# Tuning a nanobody against a Lactiplantibacillus plantarum hemagglutinin

A tyrosine in a loop just past a helix marks this site on the hemagglutinin from Lactiplantibacillus plantarum, with a methionine and a glutamate close by. The binder was a 126-residue nanobody, numbered sequentially here rather than by an antibody scheme. All structures and binding outcomes were computed, and none was measured.

Target: MWDDVKPTQPDNPKSKIPKSFELDVNGEKIWVNPNATKHMVEYSRRKVIPEGEITESQKITEQQLLTSLRAAVKEAMSRGYTYEVPIRIDNWELIFSSPRRVGQLPVLIHARYIP

Starting nanobody: EVQLQASGGGLVQAGGSLRLSCAASGRTLSFHPTAWFRQAPGKEREFVTAINWNGRRTSYTDSVKGRFTISRDNAKNTVYLEMNSLKPEDTAVYYCATTRGGFGVNSNIERYIAYWGQGTQVTVSS

Predicted starting complex, target first:
Amino acid sequence: MWDDVKPTQPDNPKSKIPKSFELDVNGEKIWVNPNATKHMVEYSRRKVIPEGEITESQKITEQQLLTSLRAAVKEAMSRGYTYEVPIRIDNWELIFSSPRRVGQLPVLIHARYIP
Amino acid sequence: EVQLQASGGGLVQAGGSLRLSCAASGRTLSFHPTAWFRQAPGKEREFVTAINWNGRRTSYTDSVKGRFTISRDNAKNTVYLEMNSLKPEDTAVYYCATTRGGFGVNSNIERYIAYWGQGTQVTVSS
Repeated sequence: MWDDVKPTQPDNPKSKIPKSFELDVNGEKIWVNPNATKHMVEYSRRKVIPEGEITESQKITEQQLLTSLRAAVKEAMSRGYTYEVPIRIDNWELIFSSPRRVGQLPVLIHARYIP
Repeated sequence: EVQLQASGGGLVQAGGSLRLSCAASGRTLSFHPTAWFRQAPGKEREFVTAINWNGRRTSYTDSVKGRFTISRDNAKNTVYLEMNSLKPEDTAVYYCATTRGGFGVNSNIERYIAYWGQGTQVTVSS
């Protein structure tokens, strides 16, 4: 699981989820940007203790979110998707954007978990 | 303004080879999957093959596996279809097509096709 996540910025505050990262889905990579990760962190952060330390429950939640996100992205890749158009897969709302330049990765610009 | 130009068709004897090209203008193929479809006289258009944006994943309909190869040259904004061991049943107009989106290198890609080329005729004689 963590082998599929390559951080490209430091972790979000009070989270183990990087502000941005490359996600590997069976050798296909996307870049998950800060806008996408903020919603994931908002969902998991309510498990933080008063001193701002990450609970074991939050660590488990974040692992489950990343595993679930990878599965949802895998399904989106299998179906195909239109850039800039929301797609709903399982409990995820996702929006992908095209690479900014030739040679750059497609971007996951929105990833909201809605149980 | 988006144009896909398919070329390279012609008449060939069974067992022969052809190479089709799909060149794009007004769109960067390296951001999108590209697919080949074909339509024989009196039949519905069918999926032949697709390649993802970076060229690392491909899919083929069963009848062409091992005989056809899709590839891309992003510097030339062009996708190719190498057709070997051609059979009379491969006779069709071949169309290249692309999407407004990302992945989708299977027959489901047809639902997401936004742009079609005009096609190129392939005729395989016995």

Substitutions were always in the nanobody, each round building on the best design so far.

## 1. Asn108→Ile

Asn108 in CDR3 only grazed the target's Arg79. With Ile included, the binder was predicted to underperform the starting design. No reliable complex emerged, and so faint an original contact does not explain the loss.

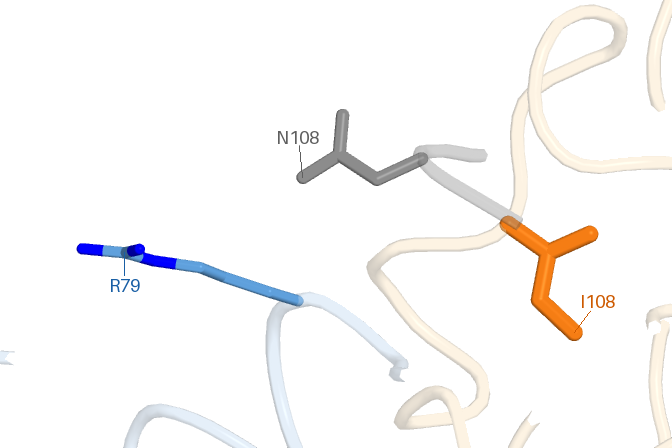
Asn108→Ile laid onto the earlier pose near target Arg79, with the old side chain gray, the new one orange and target residues blue. Here and below, any dashes link polar atoms that lie close in one sampled model; the description keeps to bonds found in a majority of the models.

## 2. Phe31→Asn

Phe31 in CDR1 rested against the target's Pro99, Arg101 and Val102, and its backbone hydrogen-bonded to Tyr83. Asn yielded a looser predicted binder, with no trustworthy pose. A small polar amide probably could not replace the ring's broad nonpolar surface.

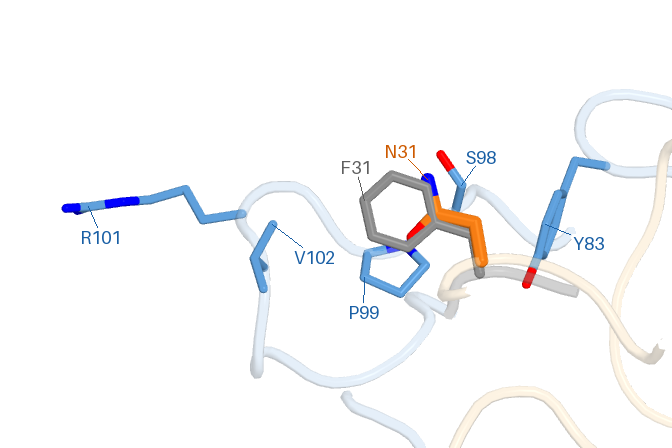
Phe31→Asn beside target Tyr83, Pro99, Arg101 and Val102.

## 3. Gly101→Thr

Gly101 in CDR3 skimmed the target's Tyr81, Thr82 and Tyr83. According to the model, Thr decreased binding sharply, and the complex could not be placed with confidence. Both neighboring residues bonded to the target's backbone, so there may have been little room for a side chain between them.

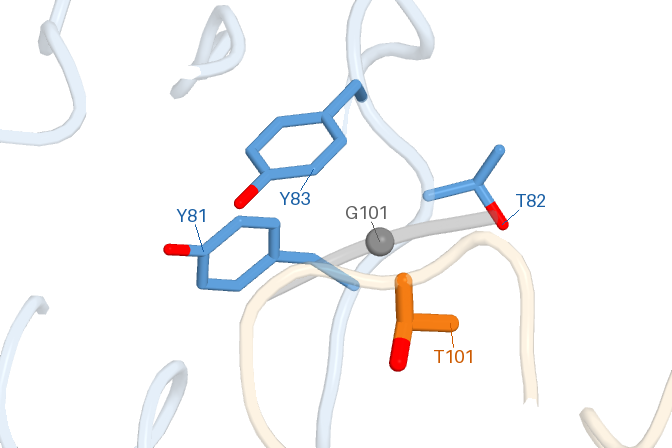
Gly101→Thr beside target Tyr81, Thr82 and Tyr83.

## 4. Gly102→Phe

Gly102 in CDR3 shared a backbone hydrogen bond with the target's Tyr81. In predicted binding, Phe was a step backward. The pose became uncertain, perhaps because a bulky ring fitted poorly beside the target's tyrosines.

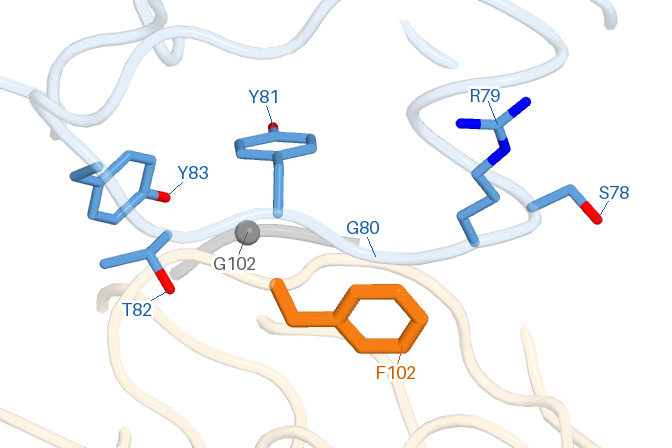
Gly102→Phe laid onto the earlier pose near target Tyr81 and Tyr83.

## 5. Tyr112→Leu

Tyr112 in CDR3 lay against the target's Gly80 and Tyr81. With Leu included, the binder was expected to outbind the best design so far, and the substitution was kept.

Leu retained only the Gly80 contact, and the binder's Gly104 lost its backbone hydrogen bond to target Met77. A compact nonpolar group may have suited the glycine's flat surface, but the contacts alone do not account for the gain.

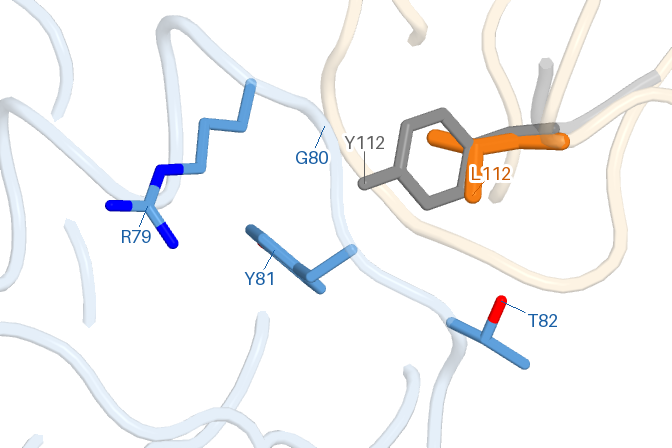
Tyr112→Leu beside target Gly80 and Tyr81.

## 6. Arg100→Tyr and Gly104→Arg

In CDR3, Arg100 paired through its backbone with the target's Tyr83, while Gly104 now just brushed Met77 and Gly80. Together the substitutions yielded a much looser predicted binder, without a dependable pose. Arginine could have crowded the end of the target's helix, though neither change was tried alone.

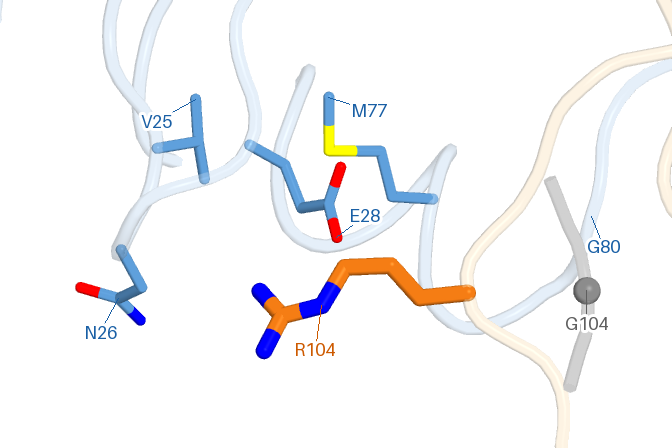
Gly104→Arg near target Glu28, Met77 and Gly80.

## 7. Ser30→Ile

Ser30 in CDR1 made glancing contact with the target's Val102. According to the model, Ile left binding essentially unaffected, and it was not kept. The contact stayed marginal, suggesting that the extra nonpolar surface found little to cover.

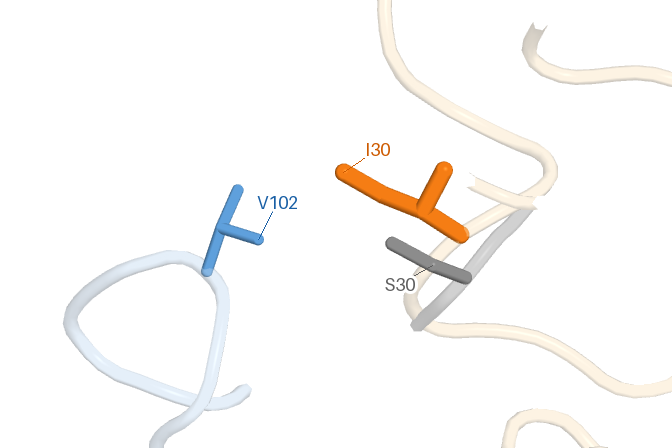
Ser30→Ile near target Val102.

## 8. Phe103→Gly

Phe103 in CDR3 pressed against the target's Glu28, Met77 and Tyr81. In predicted binding, Gly was an improvement over the best design so far and was carried forward.

Gly only skimmed Met77, Gly80 and Tyr81. However, the binder's Gly104 regained its backbone bond to Met77 and its Trp53 settled against target Leu105, while its Asn54 lost a hydrogen bond to Glu28. Glycine's small size and flexibility may have let the loop seat better, outweighing the ring's lost contacts.

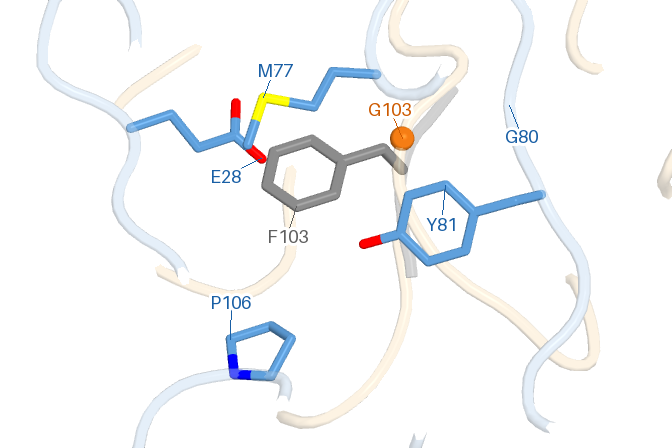
Phe103→Gly beside target Glu28, Met77, Gly80 and Tyr81.

## 9. Gly101→Leu

Gly101 still lay lightly along the target's Tyr81, Thr82 and Tyr83. With Leu included, the binder was predicted to fall far behind the best design so far, and no credible pose was found. Polar Thr and nonpolar Leu had fared alike, pointing to a need for glycine's size or backbone freedom.

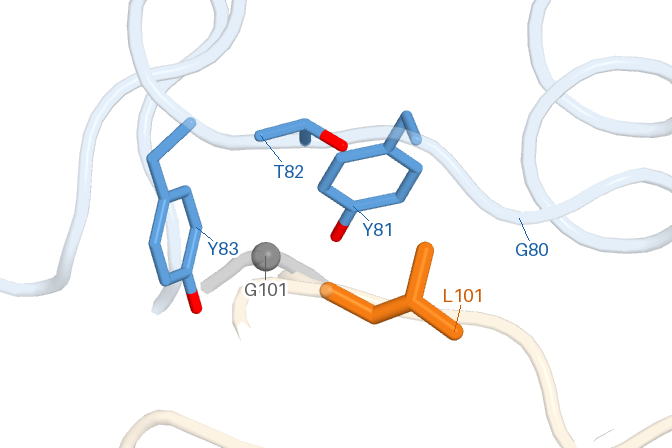
Gly101→Leu beside target Tyr81, Thr82 and Tyr83.

## 10. Arg100→Ile and Gly102→Glu

The backbones of Arg100 and Gly102 bonded to the target's Tyr83 and Tyr81, respectively. The pair yielded a predicted binder equivalent to the best design so far and was dropped.

Both backbone bonds survived. Ile leaned on Thr82, Glu lay against Tyr81 and Tyr83, and the binder's Asn54 recovered its bond to Glu28. The added contacts brought no net benefit, although opposing effects of the two substitutions could have canceled.

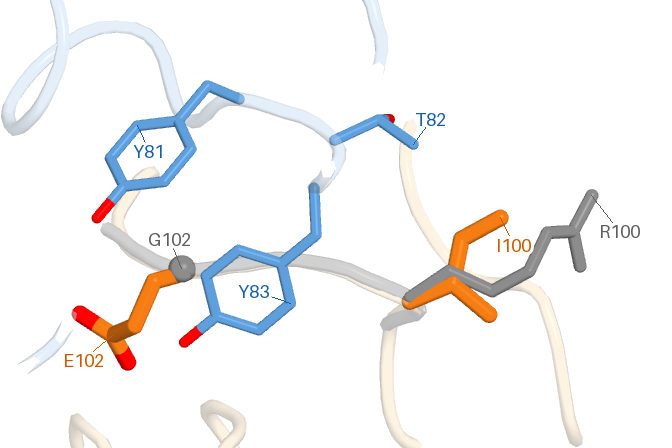
Arg100→Ile and Gly102→Glu beside target Tyr81, Thr82 and Tyr83.

## 11. Gly102→Ser

Gly102 again started with its backbone bond to the target's Tyr81. According to the model, Ser left binding about the same, so Gly stayed.

Ser preserved that bond and nestled against Tyr81 and Tyr83. Elsewhere, the binder's Arg111 gained a hydrogen bond to the backbone of target Arg79, while its Arg57 lost close packing with Glu28. Position 102 apparently accepted small or flexible polar residues more readily than a ring, though Phe was tried in an earlier design.

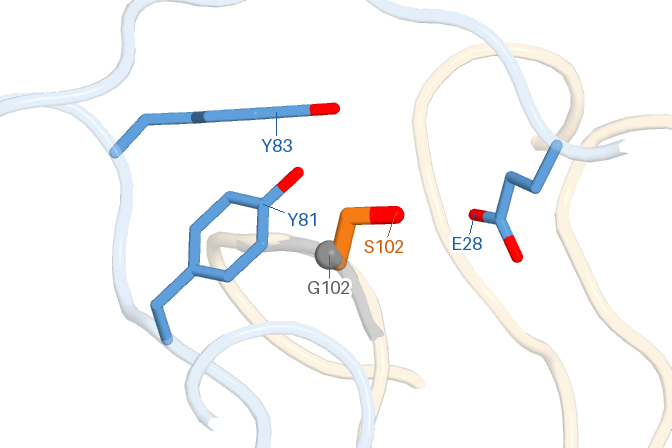
Gly102→Ser near target Glu28, Tyr81 and Tyr83.

## 12. Ser30→Thr

Ser30 remained at the fringe of the target's Val102. In predicted binding, Thr was neither a gain nor a loss, and it was set aside. Like Ile, it hardly reached Val102, consistent with a peripheral position.

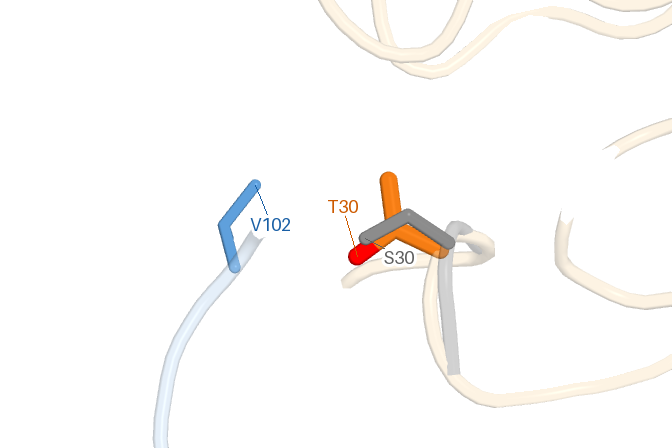
Ser30→Thr near target Val102.

## 13. Arg100→Lys

Arg100 held the target's Tyr83 through a backbone hydrogen bond. With Lys included, the binder was expected to track the best design so far closely, and Arg was retained. The bond persisted, as it had with Ile, so the main chain probably mattered most here.

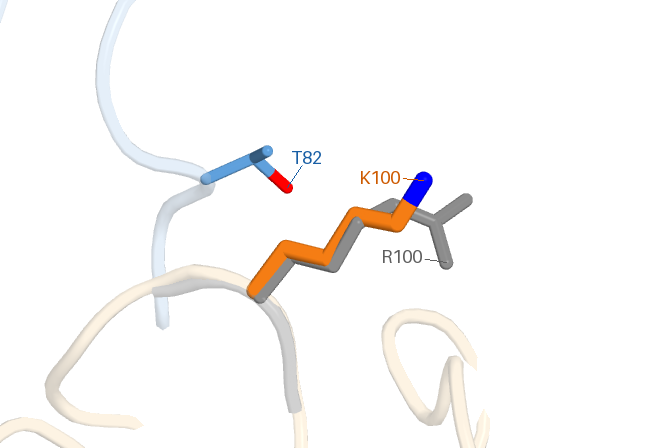
Arg100→Lys near target Thr82.

## 14. Gly103→Leu

Gly103 lightly touched the target's Met77, Gly80 and Tyr81. Leu yielded a far looser predicted binder, despite making firm contact with Met77. Restoring bulk may have undone the loop's fit. Since Phe had been workable earlier, Leu's branched shape may also have mattered.

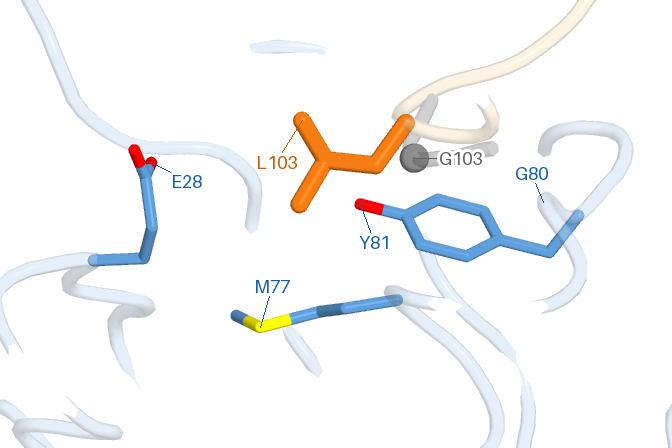
Gly103→Leu beside target Glu28, Met77, Gly80 and Tyr81.

## 15. Trp53→His and Arg57→Ile

In CDR2, Trp53 covered the target's Leu105 and Pro106, while Arg57 lay against Glu28 and formed a salt bridge with it. According to the model, the pair increased binding, and both substitutions were kept.

His only grazed Glu28 and Pro106, and Ile stayed against Glu28. The binder's Arg56 took over the salt bridge and hydrogen-bonded to the backbone of target Gly27, while its Asn54 bonded to Glu28 again. This polar rearrangement plausibly explains the gain, but neither substitution can be credited alone.

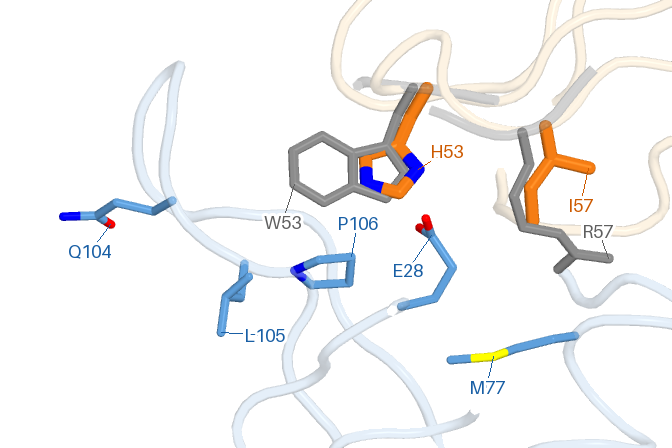
Trp53→His and Arg57→Ile near target Glu28, Leu105 and Pro106.

## The resulting design and what the target wants

The best design overall combined Trp53→His, Arg57→Ile, Phe103→Gly and Tyr112→Leu. It was predicted to bind far better than the starting nanobody, with a confidently modeled interface.

Final nanobody: EVQLQASGGGLVQAGGSLRLSCAASGRTLSFHPTAWFRQAPGKEREFVTAINHNGRITSYTDSVKGRFTISRDNAKNTVYLEMNSLKPEDTAVYYCATTRGGGGVNSNIERLIAYWGQGTQVTVSS

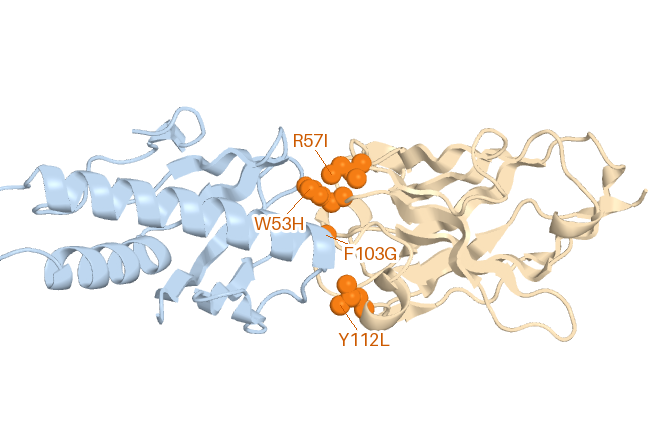
The final complex, with the target pale blue, the binder pale orange and side chains that differ from the start as orange spheres.

The predictions favor a CDR3 that grips the target largely through its backbone, with binder residues 100, 102 and 104 bonding to target Tyr83, Tyr81 and Met77. Glycine is preferred at 101 and 103, and a compact Leu at 112 against target Gly80. The binder's Asn106 and Arg111 add hydrogen bonds to the backbone of target Ser78 and Arg79.

On either side, the models favor the binder's aromatic Phe31 against target Pro99, Arg101 and Val102, and hydrogen-bond donors and a positive charge around target Glu28, supplied by the binder's Asn52, Asn54 and Arg56. Binder positions 30, 100 and 102 tolerated some variation without predicted gain.

The predictions argue against Thr or Leu at 101, Phe at 102, Leu at 103, Asn at 31, Ile at 108, and Tyr100 combined with Arg104. In these models, room for CDR3 to lie along the target's backbone appeared to matter more than extra side-chain contact.